# Editing a minibinder against a CENP-V/GFA domain protein

A glutamate on a target loop stands out at this site, because the starting binder meets both its charged side chain and its backbone. The target is a CENP-V/GFA domain-containing protein from Gammaproteobacteria, and the binder is a helical minibinder of 90 residues. All structures and binding outcomes here are computed predictions, not measurements.

Target sequence: MIKGRCECKRVQYRIDGDIRDFSHCHCSQCRRLHGAAFASFAGVRRADFSYDSGESDLKCYASSPTHGRVFCGHCGSNILVELQAEPDELYLAMGTIEGDPALPEGYHIFVDSKAPWHSINDSLFQYPAEPDED

Starting design: GLYEQYKASLFRSAQDTQKITGSAEPPTKSSKKRFKRFIKQARHALSKVSKDKKLHRMAAEIQRKAKAGVDIRKLAKDVDDFLEELKRVL

In silico complex, binder last:
């Protein structure tokens, strides 16, 4: 079981299952919304996710017709992203996850939009944009 | 070093494909997408650590079958054999 929370601790959640995806997104929207060089996400099944507290404090920013970005309305912590195309998956802000959970191999996406002042120094695979099968 | 990082990435990515093929649940759109990504990542890491022709042929064949729409559960032996050979060579 994996637990997470916002900074102010009002929003608390748990995952009864595995983290199935681990990504670092360099797109400009993620950089702005997270105030960072990139945003890291843990992909989980919606069915494995539940709030333990603070669901009433959540706010959602519809960053596109297909993306909903959920954050704590009190402290501003980014909690998760919902995608219309993947209704059974949630993408959790890695920074809100407690402990050191088991993770699949990570990767970088939208590297073509990488902040010019940041350098990627790991060996993880880098996609120019969305992952492709080629 | 970079070699050790790529080697770790290779084994982790191969193990990630093995977890998917070992699942009792039917493949979903999500699990098929993740499988294809993990094998692509494994091939990239393999190219950084080894020129072993058998390893490259095994990984390429797994990727080819996945892209051709072969049921990923039927790739369990291919993935197990690849991981076993990785352990033998590296």
């Amino acid at each position: 079981m994996i637990k997470g929370r916002c900074e102010c601790k009002r929003v608390q959640y748990r995952i009864d299952g595995d983290i199935r995806d681990f990504s670092h997104c360099h797109c400009s929207q993620c950089r702005r919304l997270h105030g960072a060089a990139f945003a890291s996400f843990a992909g989980v099944r919606r069915a494995d996710f539940s709030y333990d507290s603070g669901e009433s404090d959540l706010k959602c920013y519809a960053s596109s017709p297909t993306h909903g970005r959920v954050f704590c309305g009190h402290c501003g912590s980014n909690i998760l992203v919902e995608l219309q195309a993947e209704p059974d998956e949630l993408y959790l802000a890695m920074g809100t996850i407690e402990g050191d959970p088991a993770l699949p191999e990570g990767y970088h996406i939208f590297v073509d939009s990488k902040a010019p002042w940041h350098s990627i120094n790991d060996s993880l695979f880098q996609y120019p944009a969305e992952p492709d099968e080629d | 070093g970079l070699y050790e990082q790529y080697k770790a990435s290779l084994f982790r990515s191969a193990q990630d494909t093995q977890k998917i093929t070992g699942s009792a649940e039917p493949p979903t759109k999500s699990s098929k997408k993740r499988f294809k990504r993990f094998i692509k990542q494994a091939r990239h890491a393999l190219s950084k650590v080894s020129k072993d022709k058998k390893l490259h042929r095994m990984a390429a064949e797994i990727q080819r079958k996945a892209k051709a729409g072969v049921d990923i559960r039927k790739l369990a032996k291919d993935v197990d054999d690849f991981l076993e050979e990785l352990k033998r060579v590296l």

That glutamate, target Glu105, faces Ser9, Arg12 and Asp16 on the binder's first helix. The second helix lies along the target's Tyr107, Phe125, Tyr127 and several acidic residues. Each mutant is made from and compared with the current lead, the best design so far.

## Mutant 1

What does p.Leu2Lys + p.Ser13Ala + p.Gln41Met do to the starting design?

It is expected to enhance affinity greatly. In the second helix, Gln41 rested against target Phe125, whereas Met41 also reaches target Glu105 and Tyr107. A flexible, nonpolar side chain plausibly suits this aromatic patch. In the first helix, Lys2 only grazes the target, as position 13 does before and after, but no edit is tested alone. All three carry forward in the current lead.

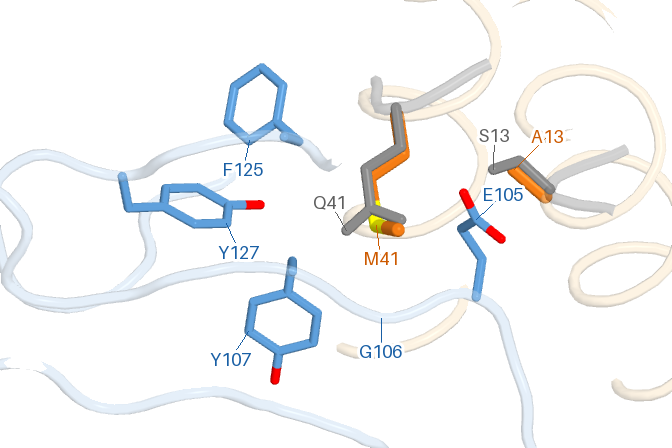
Edits p.Gln41Met + p.Ser13Ala near target Glu105, Tyr107 and Phe125, with old side chains gray, new ones orange and target residues blue. These views use one predicted model apiece and draw its polar contacts as dashes; the text follows the consensus of the predictions, so the two can differ.

## Mutant 2

How does p.Asp16Ala + p.Lys36Arg + p.Lys67Leu compare with the current lead?

A large reduction in affinity is expected. Asp16 lay against target Pro104 and hydrogen-bonded to the Glu105 backbone, and alanine does neither. In the third helix, Leu67 touches target Asp134 but loses lysine's bond to its backbone. Arg36 gains a bond to the backbone of target Glu133, apparently too little to compensate. The edits are dropped.

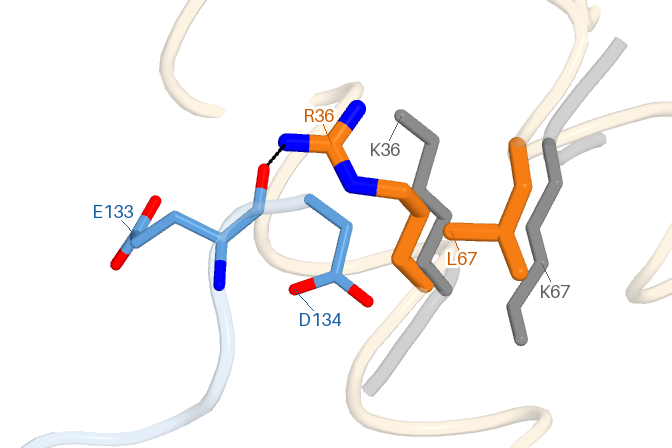
Edits p.Lys36Arg + p.Lys67Leu beside target Glu133 and Asp134.

## Mutant 3

What follows from p.Phe38Lys + p.Met41Gln + p.Asp80Lys?

This set is expected to reduce affinity sharply, and is not kept. In the second helix, Phe38's contact with target Pro104 gives way to a lysine hydrogen bond with the Glu105 backbone. Gln41 retains target Tyr107 and Phe125 but loses Glu105. Position 80, in the fourth helix, has no steady contact either way, so the loss of nonpolar packing seems the likelier cause.

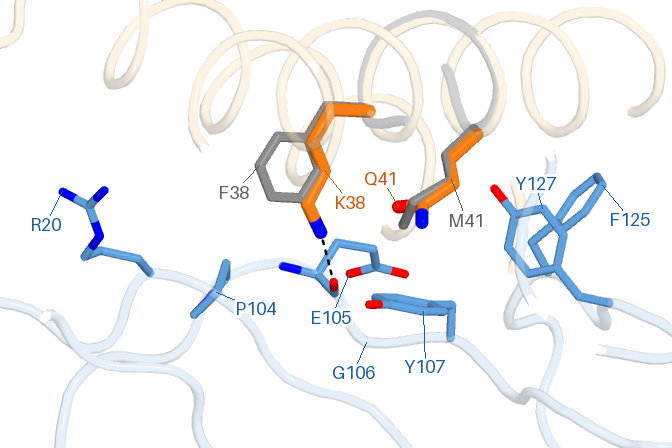
Edits p.Met41Gln + p.Phe38Lys with target Pro104, Glu105, Tyr107 and Phe125.

## Mutant 4

How does p.Lys2Ile + p.Asp16Arg + p.Phe38Arg fare?

Expected affinity falls far below that of the current lead, which stands. The mutant cannot be placed reliably on the target, so its new contacts are unknown. Binder Asp16 and Phe38 both touched target Pro104, and long, positive arginines may fit poorly around that small nonpolar ring. Lys2 had little contact to lose.

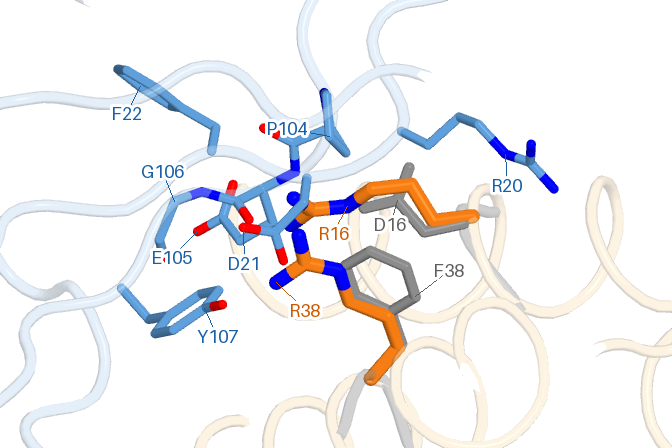
Edits p.Phe38Arg + p.Asp16Arg, laid onto the current lead's pose, near target Arg20, Pro104 and Glu105.

## Mutant 5

What is the effect of p.Lys2Ser + p.Arg12His + p.Arg37Val?

The edits are expected to reduce affinity greatly and are discarded. Arg37, in the second helix, formed salt bridges with target Asp21 and Glu133 and a hydrogen bond with Tyr107. Valine only nestles against target Tyr107, Tyr127 and Pro131. His12 replaces a salt bridge to target Glu105 with a hydrogen bond, Ser2 makes no lasting contact, and the binder shifts. Lost charge pairing probably matters on so acidic a surface.

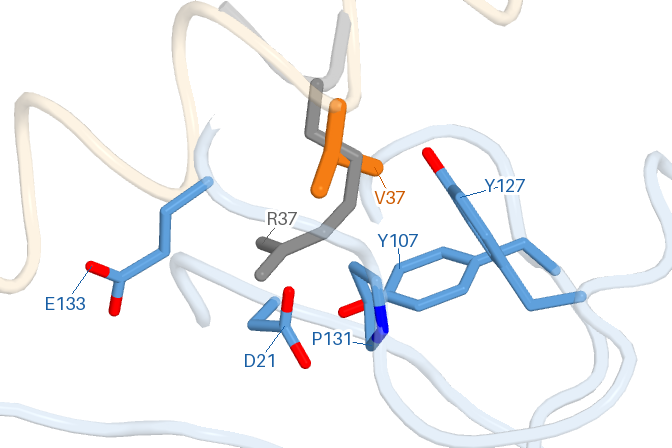
Edit p.Arg37Val among target Asp21, Tyr107, Tyr127 and Glu133.

## Mutant 6

Where does p.Asp16Glu + p.Met41Gln + p.Lys53Glu leave the binder?

Its expected affinity is much reduced, so the current lead stays. No dependable bound structure emerges. Glutamate keeps Asp16's charge, but its extra length could spoil the bond to the target's Glu105 backbone. Gln41 again puts a polar amide by the aromatic patch, while Lys53, in the third helix, had no steady partner.

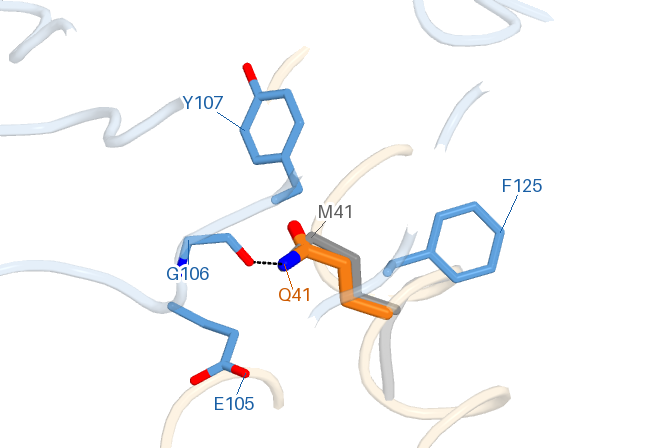
Edit p.Met41Gln beside target Glu105, Tyr107 and Phe125.

## Mutant 7

What happens with p.Ala13Leu + p.Lys36Arg + p.Met41Pro?

Affinity is expected to drop steeply, and nothing carries forward. The binding mode is uncertain, but proline lacks the backbone hydrogen a helix needs, so Pro41 may distort the second helix as well as removing methionine's packing. Leu13 adds bulk near target Glu105, and Arg36 preserves the charge near target Glu133.

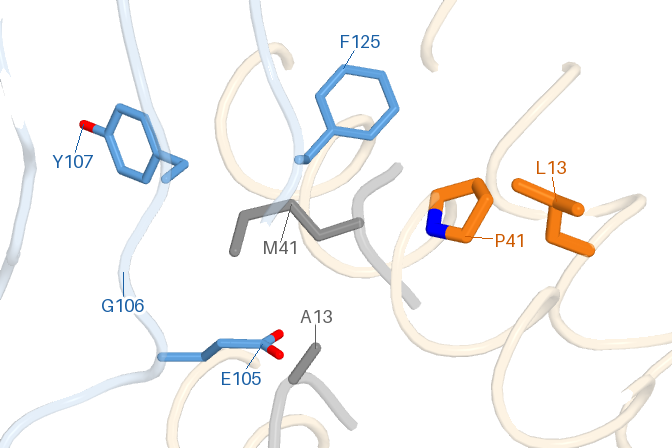
Edits p.Met41Pro + p.Ala13Leu near target Glu105, Tyr107 and Phe125.

## Mutant 8

How does the design respond to p.Arg37Leu + p.Phe38Glu + p.Lys67His?

The combination is expected to reduce affinity severely and is set aside. Without a credible pose, only the old contacts offer clues. Leucine cannot reproduce Arg37's salt bridges, and Glu38 puts a charge where a ring met target Pro104. Histidine may also be too short to keep Lys67's bond to the target's Asp134 backbone.

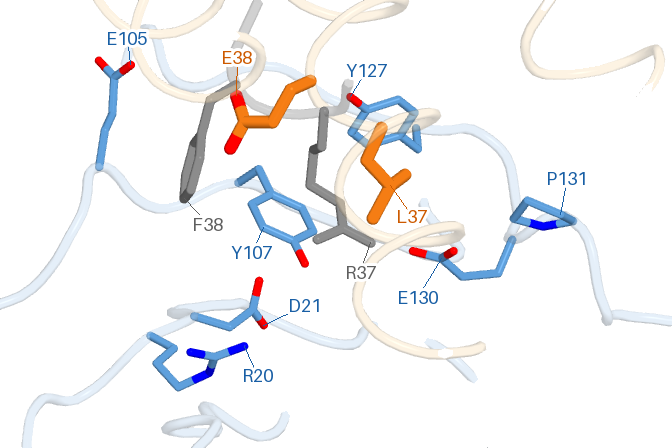
Edits p.Arg37Leu + p.Phe38Glu with target Asp21, Glu105 and Tyr107.

## Mutant 9

What comes of p.Asp16Ile + p.Phe38Ile + p.Lys40Tyr?

Much weaker binding is predicted, leaving the current lead in place. No reliable pose is found. Isoleucine cannot supply Asp16's side-chain hydrogen bond, and at position 38 its branched shape may cover target Pro104 less well than a flat ring. Tyrosine displaces the second helix's Lys40, which lay along target Phe125 and bonded to the Asp132 backbone.

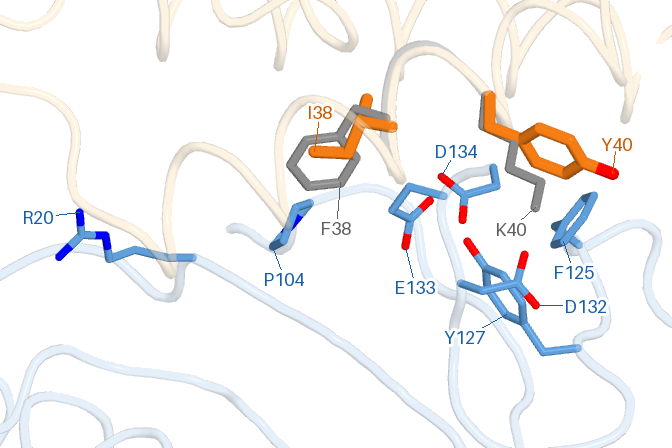
Edits p.Lys40Tyr + p.Phe38Ile, overlaid on the current lead's pose, near target Pro104, Phe125 and Asp132.

## Mutant 10

Does p.Ala13Arg + p.His44Ala + p.Gln63Asn change the prediction?

Yes, it is expected to reduce affinity greatly, and it is not adopted. The binder's placement becomes uncertain. Ala13 only brushed target Glu105, and arginine might crowd that spot despite its complementary charge. Ala44 removes a second-helix ring that leaned on target Phe125, whereas Gln63, in the third helix, had no stable contact.

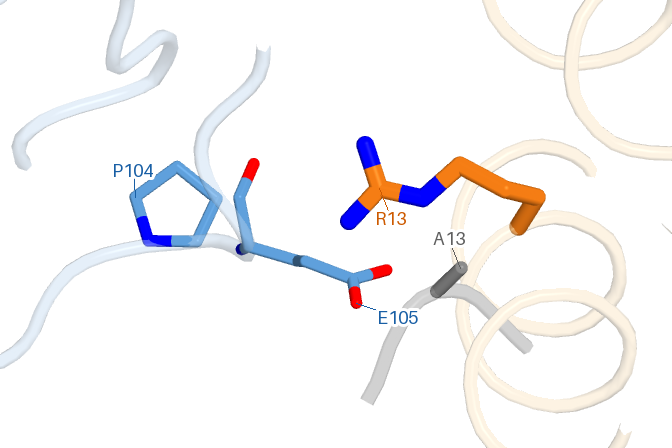
Edit p.Ala13Arg beside target Pro104 and Glu105.

## Mutant 11

What results from p.Ser9Asn + p.Asp16His + p.Arg37Asp?

A large loss of affinity is expected, and the current lead is retained. There is no trustworthy pose to inspect, but Asp37 would probably repel target Asp21 and Glu133, which arginine attracted. The other edits replace first-helix residues that hydrogen-bonded to target Glu105, so either helix could be responsible.

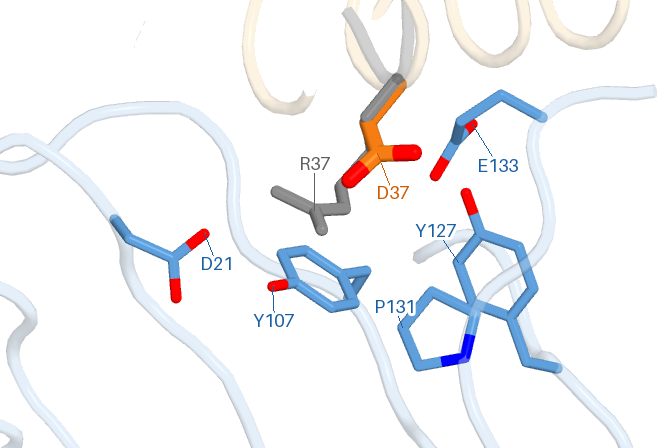
Edit p.Arg37Asp, laid onto the current lead's pose, among target Asp21, Tyr107 and Glu133.

## Mutant 12

How does p.Arg37Ile + p.Phe38Leu + p.Lys40Met perform?

These edits are expected to cut affinity sharply and are left behind. The complex is too uncertain to show new contacts. Ile37 and Met40 offer nonpolar bulk for the target's rings, but cannot replace the polar bonds to its Asp21, Glu133 and Asp132. Leu38 also removes the aromatic partner of target Pro104. Hydrophobicity alone appears insufficient here.

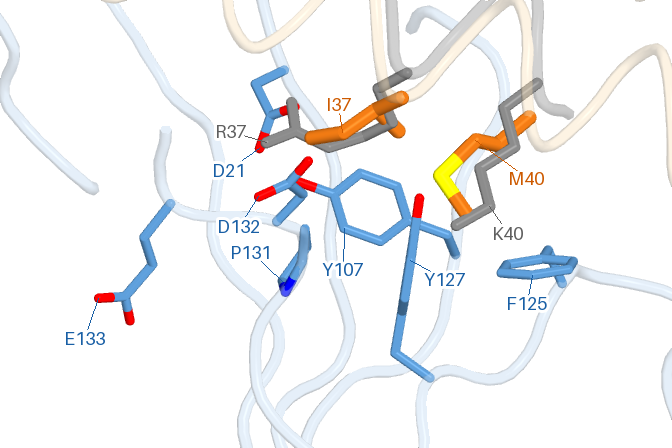
Edits p.Arg37Ile + p.Lys40Met with target Asp21, Phe125, Asp132 and Glu133.

## Mutant 13

What does p.Phe38Lys + p.Met41Pro + p.Ala59Gly bring?

Expected affinity is greatly reduced, and the current lead is unchanged. No convincing bound arrangement appears. Phe38 and Met41 had covered target Pro104 and the aromatic patch, and both are gone. Proline may also bend the second helix, while glycine could loosen the third, where Ala59 made no regular target contact.

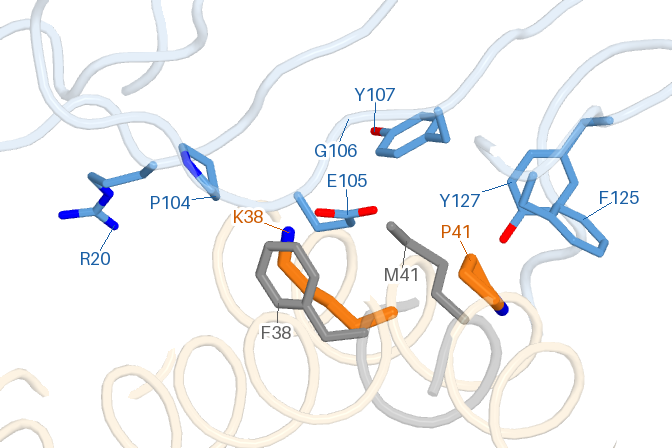
Edits p.Met41Pro + p.Phe38Lys near target Pro104, Tyr107 and Phe125.

## Mutant 14

How does p.Ala13Val + p.Arg37Leu + p.Lys67Arg turn out?

It is expected to reduce affinity by a wide margin and is not retained. Val13 sits more fully against target Glu105, and Arg67 preserves the bond to the target's Asp134 backbone. Leu37 touches target Tyr107 and Tyr127 but forfeits arginine's salt bridges and hydrogen bond. That seems the main cost, even though binder Arg34 gains a salt bridge to target Glu89.

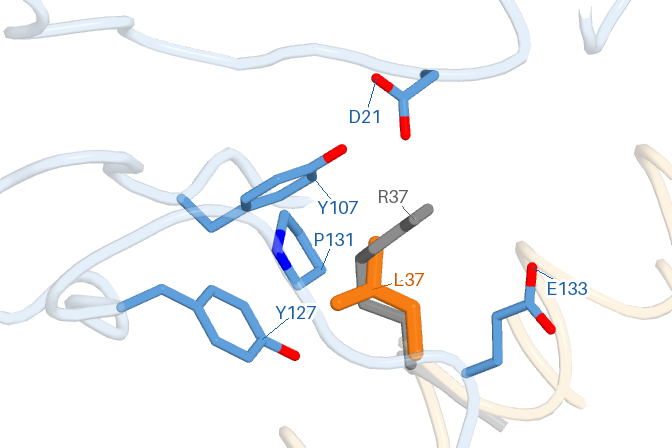
Edit p.Arg37Leu among target Asp21, Tyr107, Tyr127 and Glu133.

## Mutant 15

What is the effect of p.Gln15Arg + p.Thr17Met + p.Ser30Val?

This set is expected to enhance affinity. In the second helix, Ser30 hydrogen-bonded to target Glu89; valine gives up that bond and rests against both Glu86 and Glu89, plausibly along their carbon stems. Nearby, binder Arg34 gains salt bridges to target Asp21 and Glu89 and loses a like-charge approach to Arg20, although binder Lys19 loses its bridge to target Asp18.

First-helix positions 15 and 17 have no steady target contact before or after, but could contribute indirectly. All three edits carry forward, and this mutant becomes the current lead.

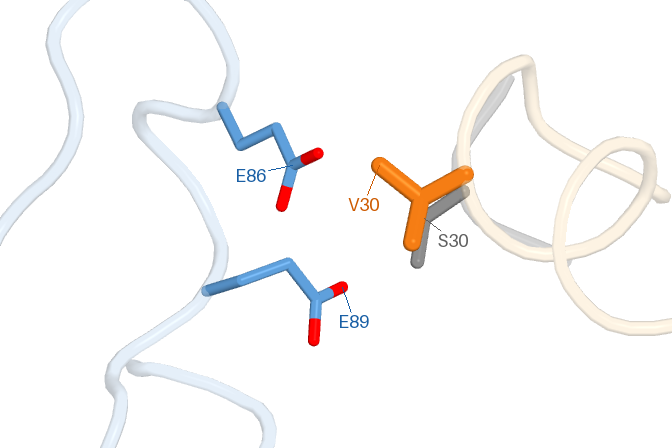
Edit p.Ser30Val beside target Glu86 and Glu89.

## Mutant 16

How does p.Tyr6Ile + p.Arg12Lys + p.Arg34Leu compare with the current lead?

Far lower affinity is expected, so the edits are dropped. The mutant has no reliable pose. Leucine cannot maintain Arg34's salt bridges or its hydrogen bond to target Tyr91, which is a plausible cause. Ile6 may also lose tyrosine's contact with target Ser123, and the shorter Lys12 may pair less well with target Glu105.

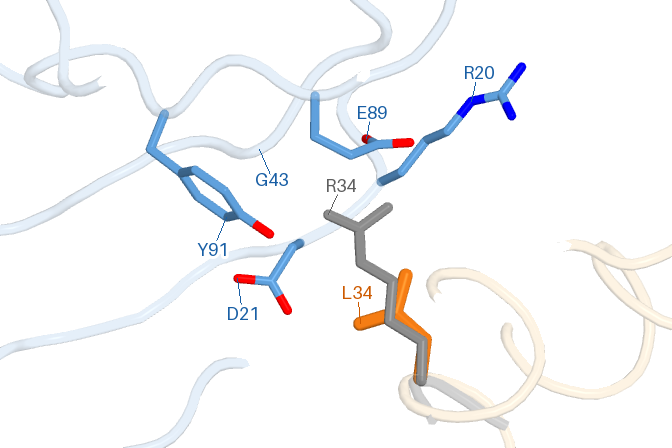
Edit p.Arg34Leu, overlaid on the current lead's pose, near target Asp21, Glu89 and Tyr91.

## Mutant 17

What follows from p.Gln5Thr + p.Ser9Arg + p.Asp16Ala?

Together they are expected to reduce affinity greatly, and none is kept. Each replaces a hydrogen-bonding residue on the first helix: Gln5 bonded to target Ser123, Ser9 to target Glu105, and Asp16 to that glutamate's backbone. New contacts cannot be assigned with confidence, but Thr5 may be too short and Arg9 too bulky, while Ala16 has no polar side chain.

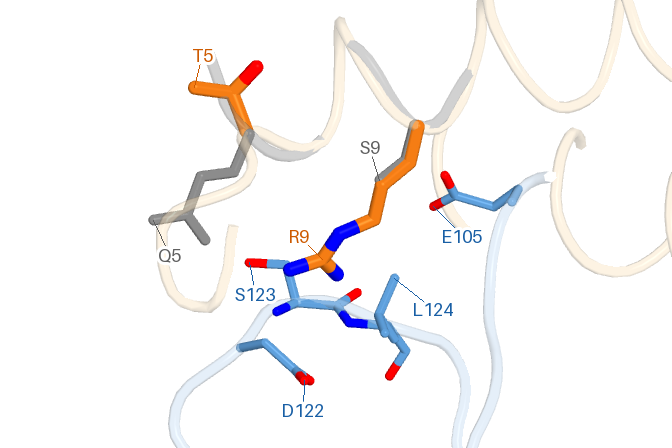
Edits p.Ser9Arg + p.Gln5Thr, laid onto the current lead's pose, near target Glu105 and Ser123.

## Mutant 18

Where does p.Gln5Asn + p.Ser9Lys + p.Glu25Lys leave the design?

A steep reduction in affinity is expected, and the current lead holds. The pose is again uncertain. Glu25, in a binder loop, formed salt bridges with target Arg20 and Arg45, which lysine would probably repel. Asn5 shortens the reach toward target Ser123, and Lys9 may not fit where serine met target Glu105.

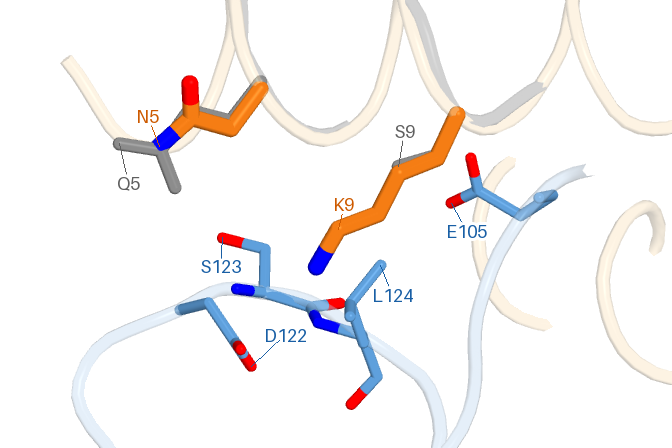
Edits p.Ser9Lys + p.Gln5Asn, overlaid on the current lead's pose, near target Glu105 and Ser123.

## The resulting design and what the target wants

Mutant 15 is the best design overall, with predicted affinity far above that of the starting design. It carries p.Leu2Lys + p.Ser13Ala + p.Gln15Arg + p.Thr17Met + p.Ser30Val + p.Gln41Met.

Final sequence: GKYEQYKASLFRAARDMQKITGSAEPPTKVSKKRFKRFIKMARHALSKVSKDKKLHRMAAEIQRKAKAGVDIRKLAKDVDDFLEELKRVL

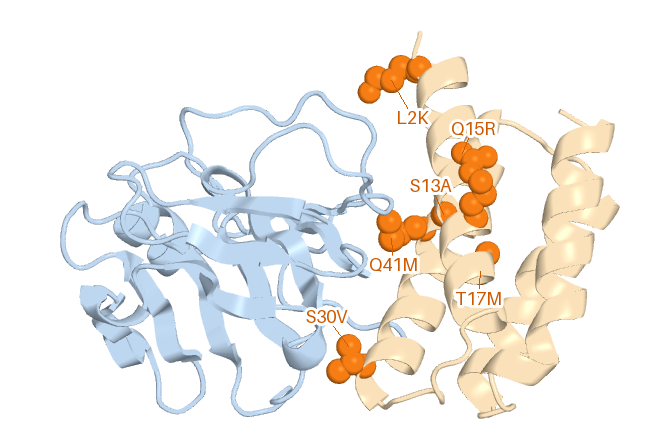
The whole final complex, with the target pale blue, the binder pale orange and side chains that differ from the start as orange spheres.

Because edits always came in groups, preferences at single positions are inferences. On the binder's second helix, the predictions favor nonpolar packing interleaved with positive charge. Phe38 covers target Pro104, Met41 meets target Tyr107 and Phe125, and Val30 lies against target Glu86 and Glu89. Arg34 and Arg37 between them pair with target Asp21, Glu89 and Glu133, while Lys40 and His44 flank target Phe125.

On the first helix, they favor small residues at 9 and 13, with Ser9, Arg12 and Asp16 bonding to target Glu105, and Gln5 and Tyr6 meeting target Ser123. An acidic residue at binder position 25 complements target Arg20 and Arg45.

The predictions disfavor nonpolar replacements for binder Arg34 or Arg37, charge reversal at 25 or 37, and glutamine or proline at 41. Every mutant that replaced Asp16 or Phe38 also lost predicted affinity, even when the substitute was chemically similar.